Target, ribosomal RNA small subunit methyltransferase G from Pseudomonadota (possibly one domain of it): MSNTENTLFEQGLQQGLQDLGLQLSSSQIAQLCQYAGLISKWNKVYNLTALRAQESILSHHLLDCLAVIAPLRNWAKEQGIQAPTILDVGSGAGLPGLVIAICQPDWQIHTIDTVGKKTAFMQQAAAQLQLKNTAVHHARVEELAKSIAQRFDLITSRAFSSLSDFLSLTTALLAPAGIWMAMKGKAPTPAEVAELEDLASGFHVKQVQALAVPQVQAERCLVWIEAKAP
Binder, a nanobody, as it stands at the outset: QVQLVETGGGLVQAGGSLRLSCAASGNISDDYIMGWFRQAPGKQRELVAAIYYDGVADYADSVKGRFTISRDNTKGSVYLQMNSLKPEDTAVYYCAAAGALFFPDDEDYWGRGTQVTVSS

This is the structural model for those sequences.
């Protein structure tokens, strides 16, 4: 990225952080800018190096993920958890997982994806950003549940085809009293919520929380789900 | 599960126009980015245009001002209007859908491609 593109990107990031009311250190802001640079490097292979592409990376990827930080901080405070362990499923380039890791350096963030090219990128990004609080898994979720003892205080995803499948596939990885935070565009309808809550394994939609993502003109929300008590 | 099917390719004179269509046969997540790639003979596949669910679009420099991408979320369709076509636009055009950063690979959704040939 040119010096002008870097300056415009950082100015846009600073404005977005202000709009979100999110205070980050100068080193965290530098990490986010460096992460965006790594994303741009990968976009060079796919010819997405125009200035508009950078604005889309800022708004639709970084700011979208940064919008979850205050909700996550509020959740951890309400639960009395100082350093939660979080799993990001289908993380792709590490979104939202690596953004959470940058913003919350005392939290433990696991990312998982089935695609080796994507997990290789996440490992490279974590190393270059000097993140000490991440673990990257190249695996299917059901395989991870069998291979590790860790269970997660919160499980999130930005990339799922079906909310019911996401919940069902990840139940074994959820810690006692853990929660799901699904990132979605449109809120589920009352019928979709009722159908989800009727499943035999039992899920309860605790909250549908609308998000205002700076520079994004689409509906965005978080769906908070917990397991029903037997 | 989800299949992408392209239509609208063909032969056209330089300066002409074509409209490509891509239809998805199933639900694609709101967070998936859709777009078009192209591959000319002997060249690597390159991104042409991408569009987010809310209609924000990105374009390769070589097609800016000439091509327009759009999507119809109710139909699960994406379109590429190609104006002022040049012989160097000749390629197989692929529709793709991928999450997060639009880094499609063999495990993401791809169409089979449609040939576009621009004669001089």

The target is an enzyme that methylates bacterial ribosomal RNA. The site combines a greasy patch (Ile39, Trp42, Tyr46, Leu48, Ile57, Ala93, Leu95), a polar helix face (Arg52, Ser56, His60, His61) and a basic rim (Lys118, Lys184, Lys186, Arg220). All structures and binding outcomes here are computed; none has been measured. Binder residues are numbered sequentially along the chain.

In the starting model, binder Asp31 in CDR1 forms a salt bridge with target Arg220. In CDR2, Tyr52, Asp54, Val56 and Asp58 meet the helix carrying Ser56 and His60. In CDR3, Leu101 and Phe103 cover greasy ground around Ile39 and Trp42. Each candidate below changes the working design, meaning the best so far.

The first candidate carries p.Val56Ala and p.Ala57Ile, both in CDR2. It is a poorer predicted binder, so the working design stays as it is. Val56 rests against target His60, while Ala56 makes only slight contact with His60 and Arg52. Ile57 gains a backbone hydrogen bond to Arg52, but Tyr52 loses its hydrogen bond to His61. The smaller Ala56 probably covers too little of the helix.

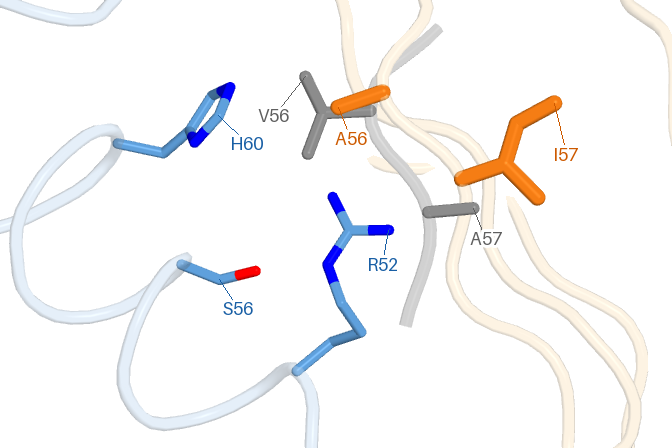
p.Val56Ala and p.Ala57Ile near target Arg52, Ser56 and His60, with the old side chains in gray, the new ones in orange and the target's residues in blue. Here and below, any dashes link polar atoms that lie close in one sampled model; the text counts only contacts that most of the models share.

Next come p.Leu101Ile and p.Asp108Asn in CDR3. This pair is expected to reduce affinity, and the working design is kept. Leu101 packs against target Ile39, His61, Ala93 and Leu95; Asp108 only grazes Lys118. The model finds no reliable placement for the new pair, so its contacts can't be read. Isoleucine is as greasy as leucine, so polarity doesn't explain the loss, and the two effects can't be separated.

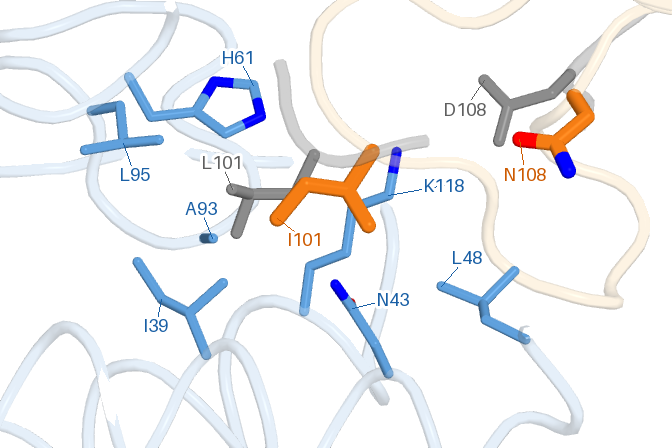
p.Leu101Ile and p.Asp108Asn beside target residues including Ile39, His61, Leu95 and Lys118.

A CDR2 pair follows: p.Asp54Leu and p.Asp58Tyr. Predicted binding is far weaker, and neither substitution is carried forward. Asp54 hydrogen-bonds to target His60 and also touches Ala218, while Asp58 hydrogen-bonds to Ser56. The changed binder has no dependable modelled pose. Leucine cannot replace the hydrogen bond from Asp54's side chain, which may be part of the cost.

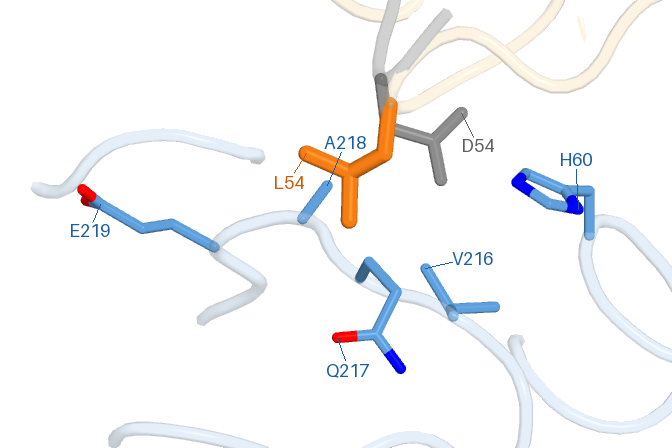
p.Asp54Leu laid onto the earlier design's pose, near target His60, Gln217 and Ala218.

The next candidate combines p.Asp31Glu in CDR1 with p.Asp54His in CDR2. The modelled interaction gets weaker, so the working design is unchanged. Asp31 pairs with target Arg220, and glutamate keeps that negative charge. Histidine at 54, however, gives up an acid beside His60. That may matter, but the prediction settles on no clear pose, and the two changes came together.

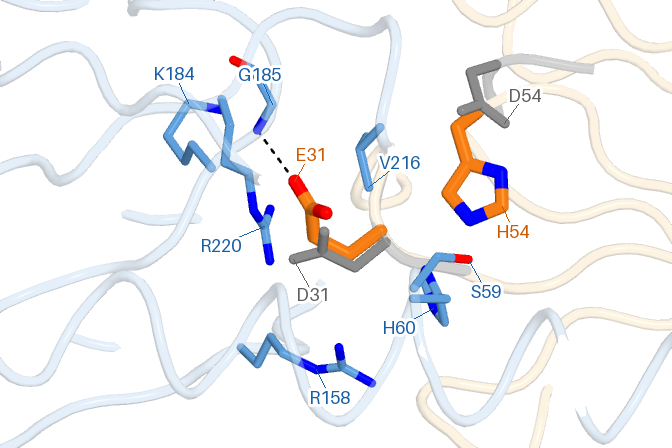
p.Asp31Glu and p.Asp54His near target His60, Lys184 and Arg220.

Back in CDR3, p.Ala100Asp is joined by p.Leu101Gly. Predicted binding is about the same, and the working design stays in place. Asp100 gains a salt bridge with target Lys118 and packs on Gly92, replacing Ala100's backbone hydrogen bond to His61. Gly101 keeps only a light touch on His61. The binder also shifts, and Asp58 loses its hydrogen bond to Ser56. The new charge pair may offset the lost leucine packing.

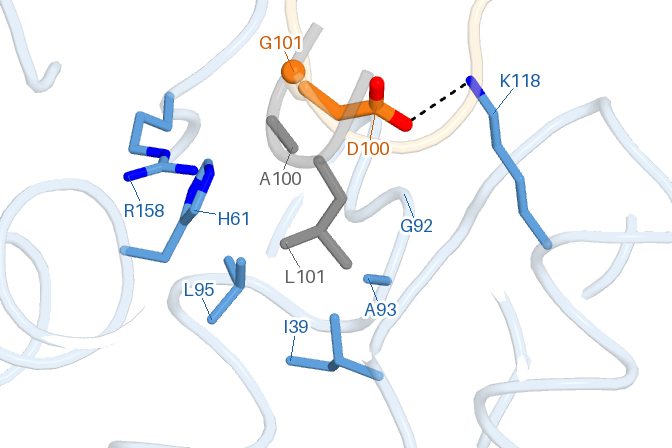
p.Ala100Asp and p.Leu101Gly near target His61, Gly92 and Lys118.

p.Ala100Asp returns, now with p.Asp58Leu in CDR2. This candidate is a better predicted binder and becomes the working design. Asp58 offered a hydrogen bond to target Ser56; Leu58 instead packs on Leu48, Arg52 and Ser56. Tyr52 picks up a hydrogen bond to Ser56. Asp100 makes only light contact with Gly92, Ala93 and Lys118 here, and Leu101 loses its packing on Ala93. Leucine's greasy side chain plausibly suits Leu48, though the pair's shares can't be separated.

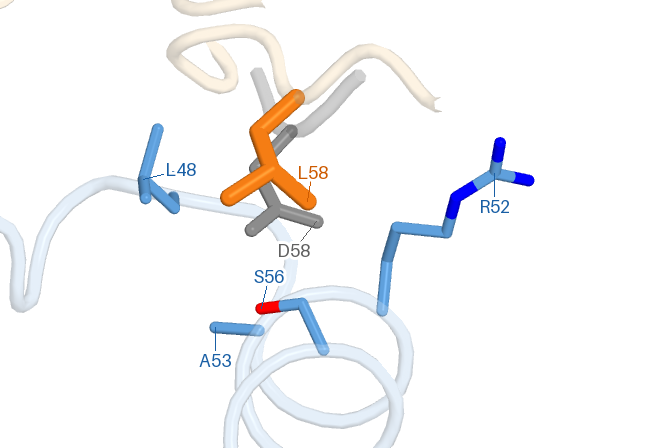
p.Asp58Leu beside target Leu48, Arg52, Ala53 and Ser56.

Two CDR3 substitutions come next, p.Ala98Leu and p.Leu101Phe. They are expected to enhance affinity, and both are carried forward. Residue 98 has no steady target contact before or after. Leu101 has none in the current model either, whereas Phe101 packs on target Leu48 and makes a backbone hydrogen bond to Tyr46. Nearby, Asp100 now packs on Lys118, and Phe102 on Ile39 and Ile57. The larger aromatic ring at 101 may help fill this greasy area, but Leu98 could contribute indirectly.

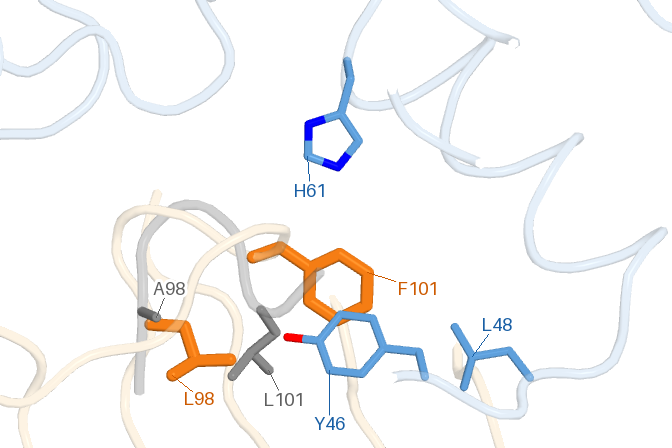
p.Ala98Leu and p.Leu101Phe near target Tyr46, Leu48 and His61.

In CDR2, p.Tyr52His is paired with p.Ala57Glu. The modelled interaction gets much weaker, and the working design is retained. Tyr52 packs on target Ser56, His60 and His61 and hydrogen-bonds to Ser56 and His61; Ala57 makes a backbone hydrogen bond to Arg52. No trustworthy pose emerges for the variant. Histidine's smaller ring may cover less of the helix, while the contacts don't show what Glu57 does.

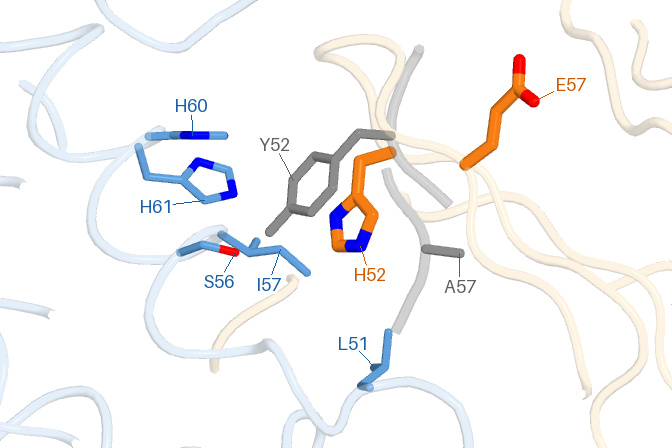
p.Tyr52His and p.Ala57Glu near target Ser56, His60 and His61.

Now p.Leu58Thr and p.Phe101Met are tried together. The result is a far poorer predicted binder, leaving the working design as it was. Thr58 only brushes target Leu51 and Ala53, giving up Leu58's packing on Leu48, Arg52 and Ser56. Met101 moves to Leu51 and loses both contacts made by Phe101. Binder Leu47 and Asp61 also lose contacts with Tyr46 and Asn47. Threonine is smaller and more polar than leucine, a likely handicap here.

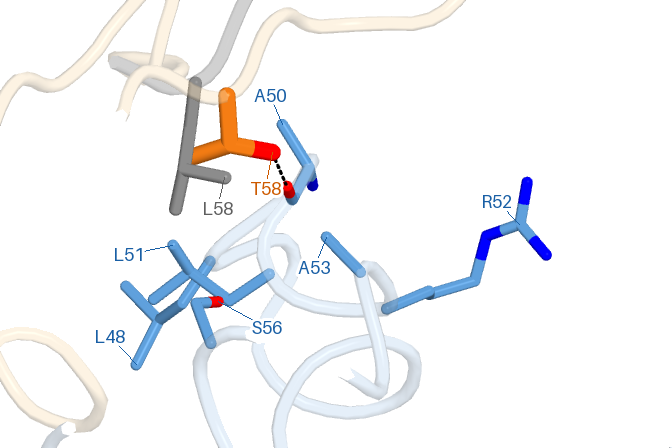
p.Leu58Thr near target Leu48, Leu51, Arg52 and Ser56.

p.Asp30Glu in CDR1 and p.Phe102Ile in CDR3 form the next candidate. Predicted binding is weaker, so both are dropped. Glu30 gains a salt bridge with target Lys186, but loses the hydrogen bond to that residue's backbone and the packing on Gly185. Ile102 keeps Ile39 and Ala93 but loses Asn43, Ile57, His61 and Leu95. A smaller side chain without an aromatic ring probably fills this pocket less well.

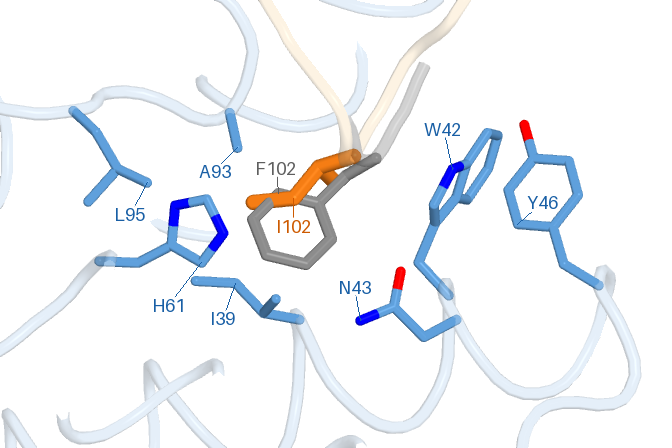
p.Phe102Ile near target Ile39, Asn43, His61, Ala93 and Leu95.

Serine then enters twice, as p.Asp54Ser and p.Phe103Ser. This candidate is expected to reduce affinity greatly, and the working design holds. Asp54 binds target His60 and the backbone of Gln217. Phe103 packs on Trp42, Ala93, Lys117, Lys118 and Phe121. The variant's pose is too uncertain to interpret. Serine is far smaller than phenylalanine and lacks aspartate's charge, so either change could hurt.

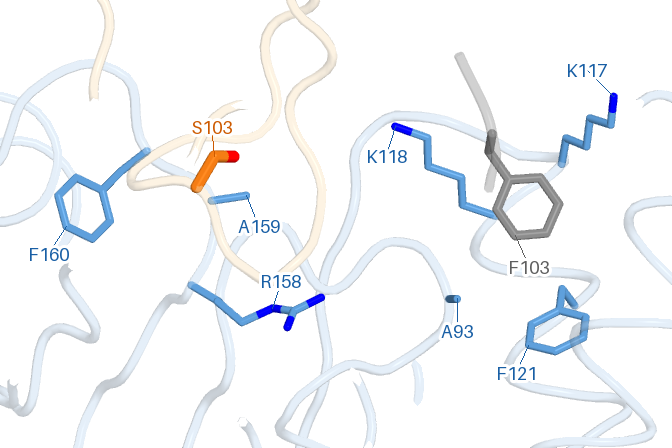
p.Phe103Ser laid onto the earlier design's pose, near target Ala93, Lys118 and Phe121.

The following pair adds two acids, p.Ala57Asp and p.Phe103Glu. The modelled interaction becomes far weaker, and the working design survives. Ala57's backbone hydrogen bond to target Arg52 and Phe103's broad packing are the contacts at stake, but the model gives no firm view of what replaces them. Glutamate could meet the nearby lysines, yet it probably can't replace an aromatic ring against Trp42 and Phe121.

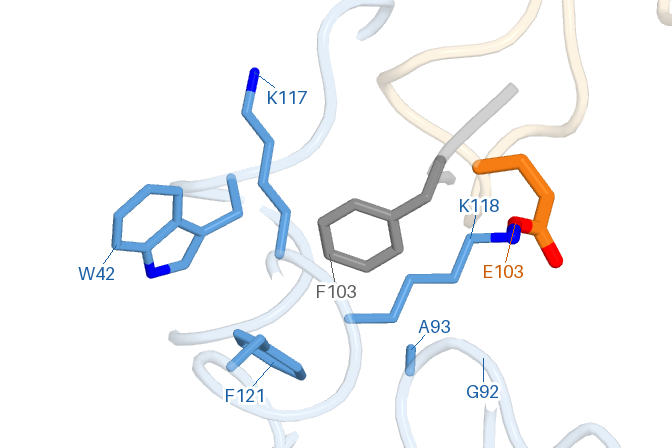
p.Phe103Glu near target Trp42, Ala93, Lys118 and Phe121.

Two prolines follow, p.Ala57Pro and p.Phe102Pro. Predicted binding is much weaker, and neither is kept. Proline has no backbone NH and restricts the chain, while Phe102 supplies packing on target Ile39, Asn43, Ile57, His61, Ala93 and Leu95. Either loss could matter; without a confident modelled pose, they can't be ranked.

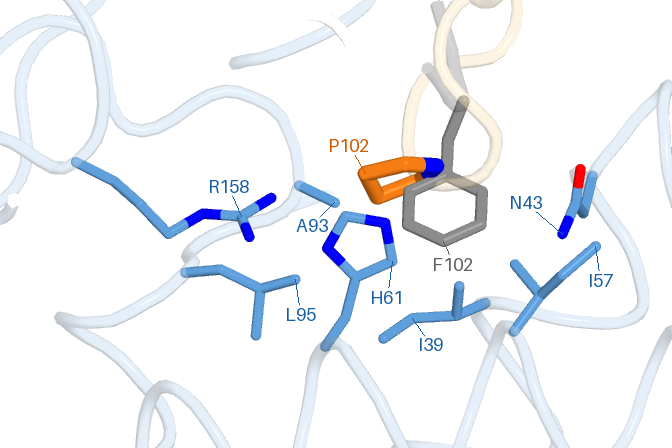
p.Phe102Pro near target Ile39, Ile57, His61 and Leu95.

Two neighboring aromatics change in the next candidate, p.Phe101Met and p.Phe103Asn. It is a far poorer predicted binder, so the working design remains. Phe101 contacts target Tyr46 and Leu48, and Phe103 covers the Trp42 to Phe121 area. The binder's new position can't be modelled reliably. Asparagine is small and polar, a doubtful substitute for phenylalanine on greasy ground.

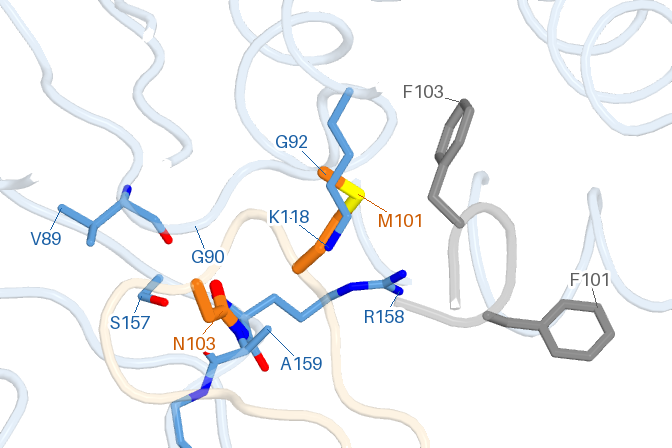
p.Phe101Met and p.Phe103Asn laid onto the earlier design's pose, near target Gly92, Lys118 and Phe160.

p.Asp100Leu and p.Glu107Tyr are next, both in CDR3. Together they are expected to reduce affinity, and the working design stands. Asp100 forms a salt bridge with target Lys118 and a hydrogen bond to the backbone of Ala93; Leu100 keeps neither, making a backbone hydrogen bond to His61. Tyr107 loses Glu107's hydrogen bond to Thr114. The pose shifts: Phe101 gains packing on Ile39, His61 and Ala93, while Leu58 loses Leu48 and Ser56. Losing acidic charge beside Lys118 is a plausible cost.

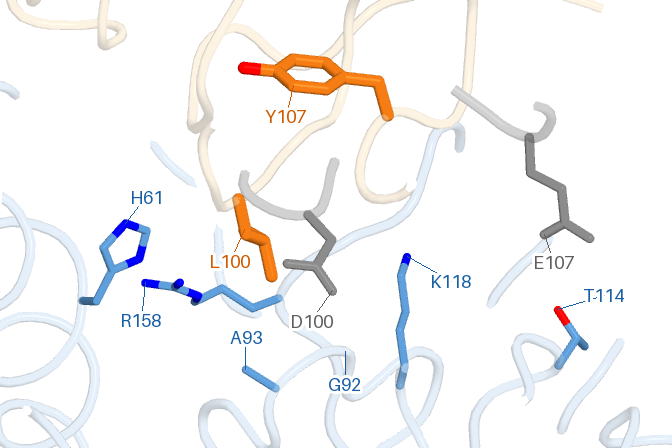
p.Asp100Leu and p.Glu107Tyr near target Ala93, Thr114 and Lys118.

The next candidate joins p.Gly99Leu to p.Phe102Tyr. It is a poorer predicted binder and is set aside. Leu99 gains packing on target Phe160 and Ser161. Tyr102 keeps Ile39, Asn43, Ile57 and His61 but loses Ala93 and Leu95. Asp54 and Asp100 also lose some packing. Tyrosine's added polar group may suit the greasy pocket less well, though Leu99 could equally be responsible.

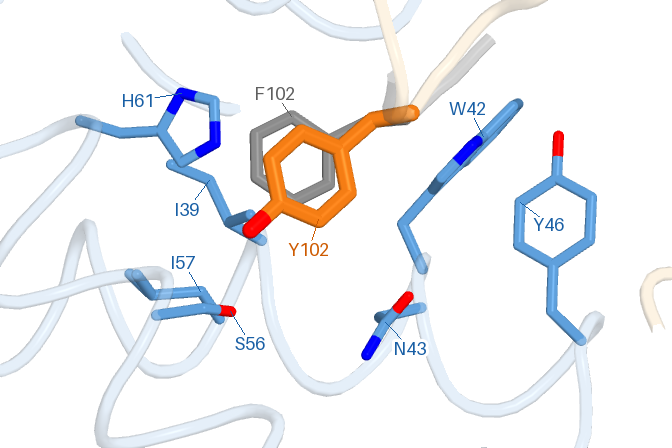
p.Phe102Tyr near target Ile39, Asn43, Ile57 and His61.

Finally, p.Val56Leu in CDR2 is combined with p.Asp105Gly in CDR3. Predicted binding is stronger, and this candidate becomes the working design. Leu56 keeps Val56's packing on target His60 and adds Ser56. Gly105 gives up a salt bridge with Lys118, but Glu107 forms one instead, losing its hydrogen bond to Thr114. Leucine's extra bulk may help cover the helix; the effect of Gly105 alone remains unknown.

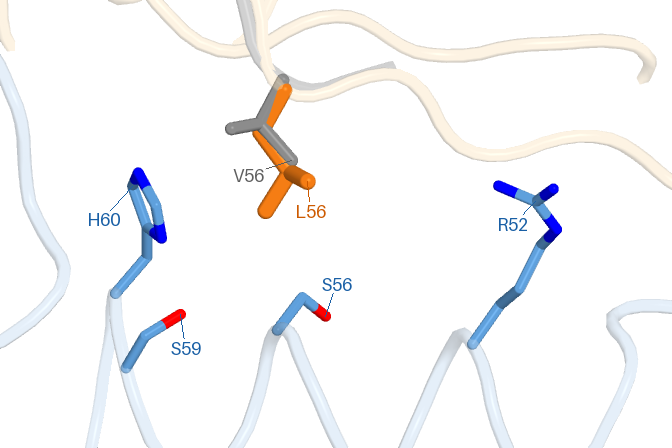
p.Val56Leu near target Arg52, Ser56 and His60.

That last candidate is the overall best, predicted to bind far more strongly than the starting design. It carries p.Val56Leu, p.Asp58Leu, p.Ala98Leu, p.Ala100Asp, p.Leu101Phe and p.Asp105Gly.

Final binder: QVQLVETGGGLVQAGGSLRLSCAASGNISDDYIMGWFRQAPGKQRELVAAIYYDGLALYADSVKGRFTISRDNTKGSVYLQMNSLKPEDTAVYYCAALGDFFFPGDEDYWGRGTQVTVSS

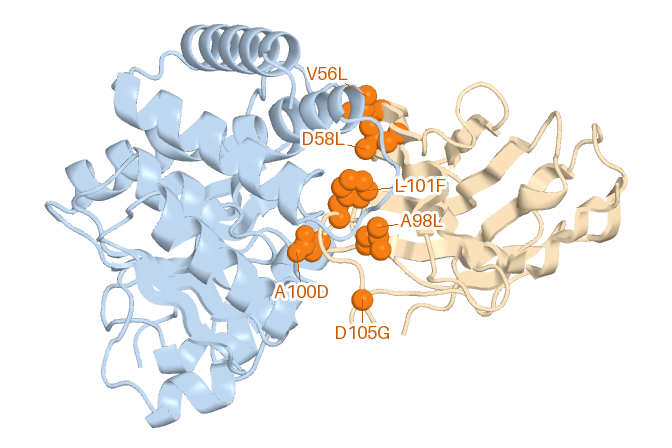
The whole final complex, with the target in pale blue, the binder in pale orange and the side chains that differ from the start as orange spheres.

What does this target want from a binder? Along the helix with Ser56 and His60, the predictions favor Tyr52 for contact and hydrogen bonding, and Asp54 for its acid: leucine, histidine and serine at 54 all appear in weaker candidates. They favor leucine at 56 and 58, with alanine at 56 and threonine at 58 in weaker ones. Ala57 is best left alone, since isoleucine, glutamate, aspartate and proline all accompany losses.

In CDR3, the predictions favor phenylalanine at 101, 102 and 103, facing the greasy patch. Small, polar or charged replacements at 103 all come with large losses, and isoleucine, proline and tyrosine at 102 also fare worse. Near Lys118, acids at 100 and 107 look useful, while the one at 105 seems dispensable in this setting. At the basic rim, keeping Asp30 and Asp31 is the cautious choice, as glutamate at either appears only in weaker candidates. Because every candidate changes two residues at once, these are leanings rather than isolated effects.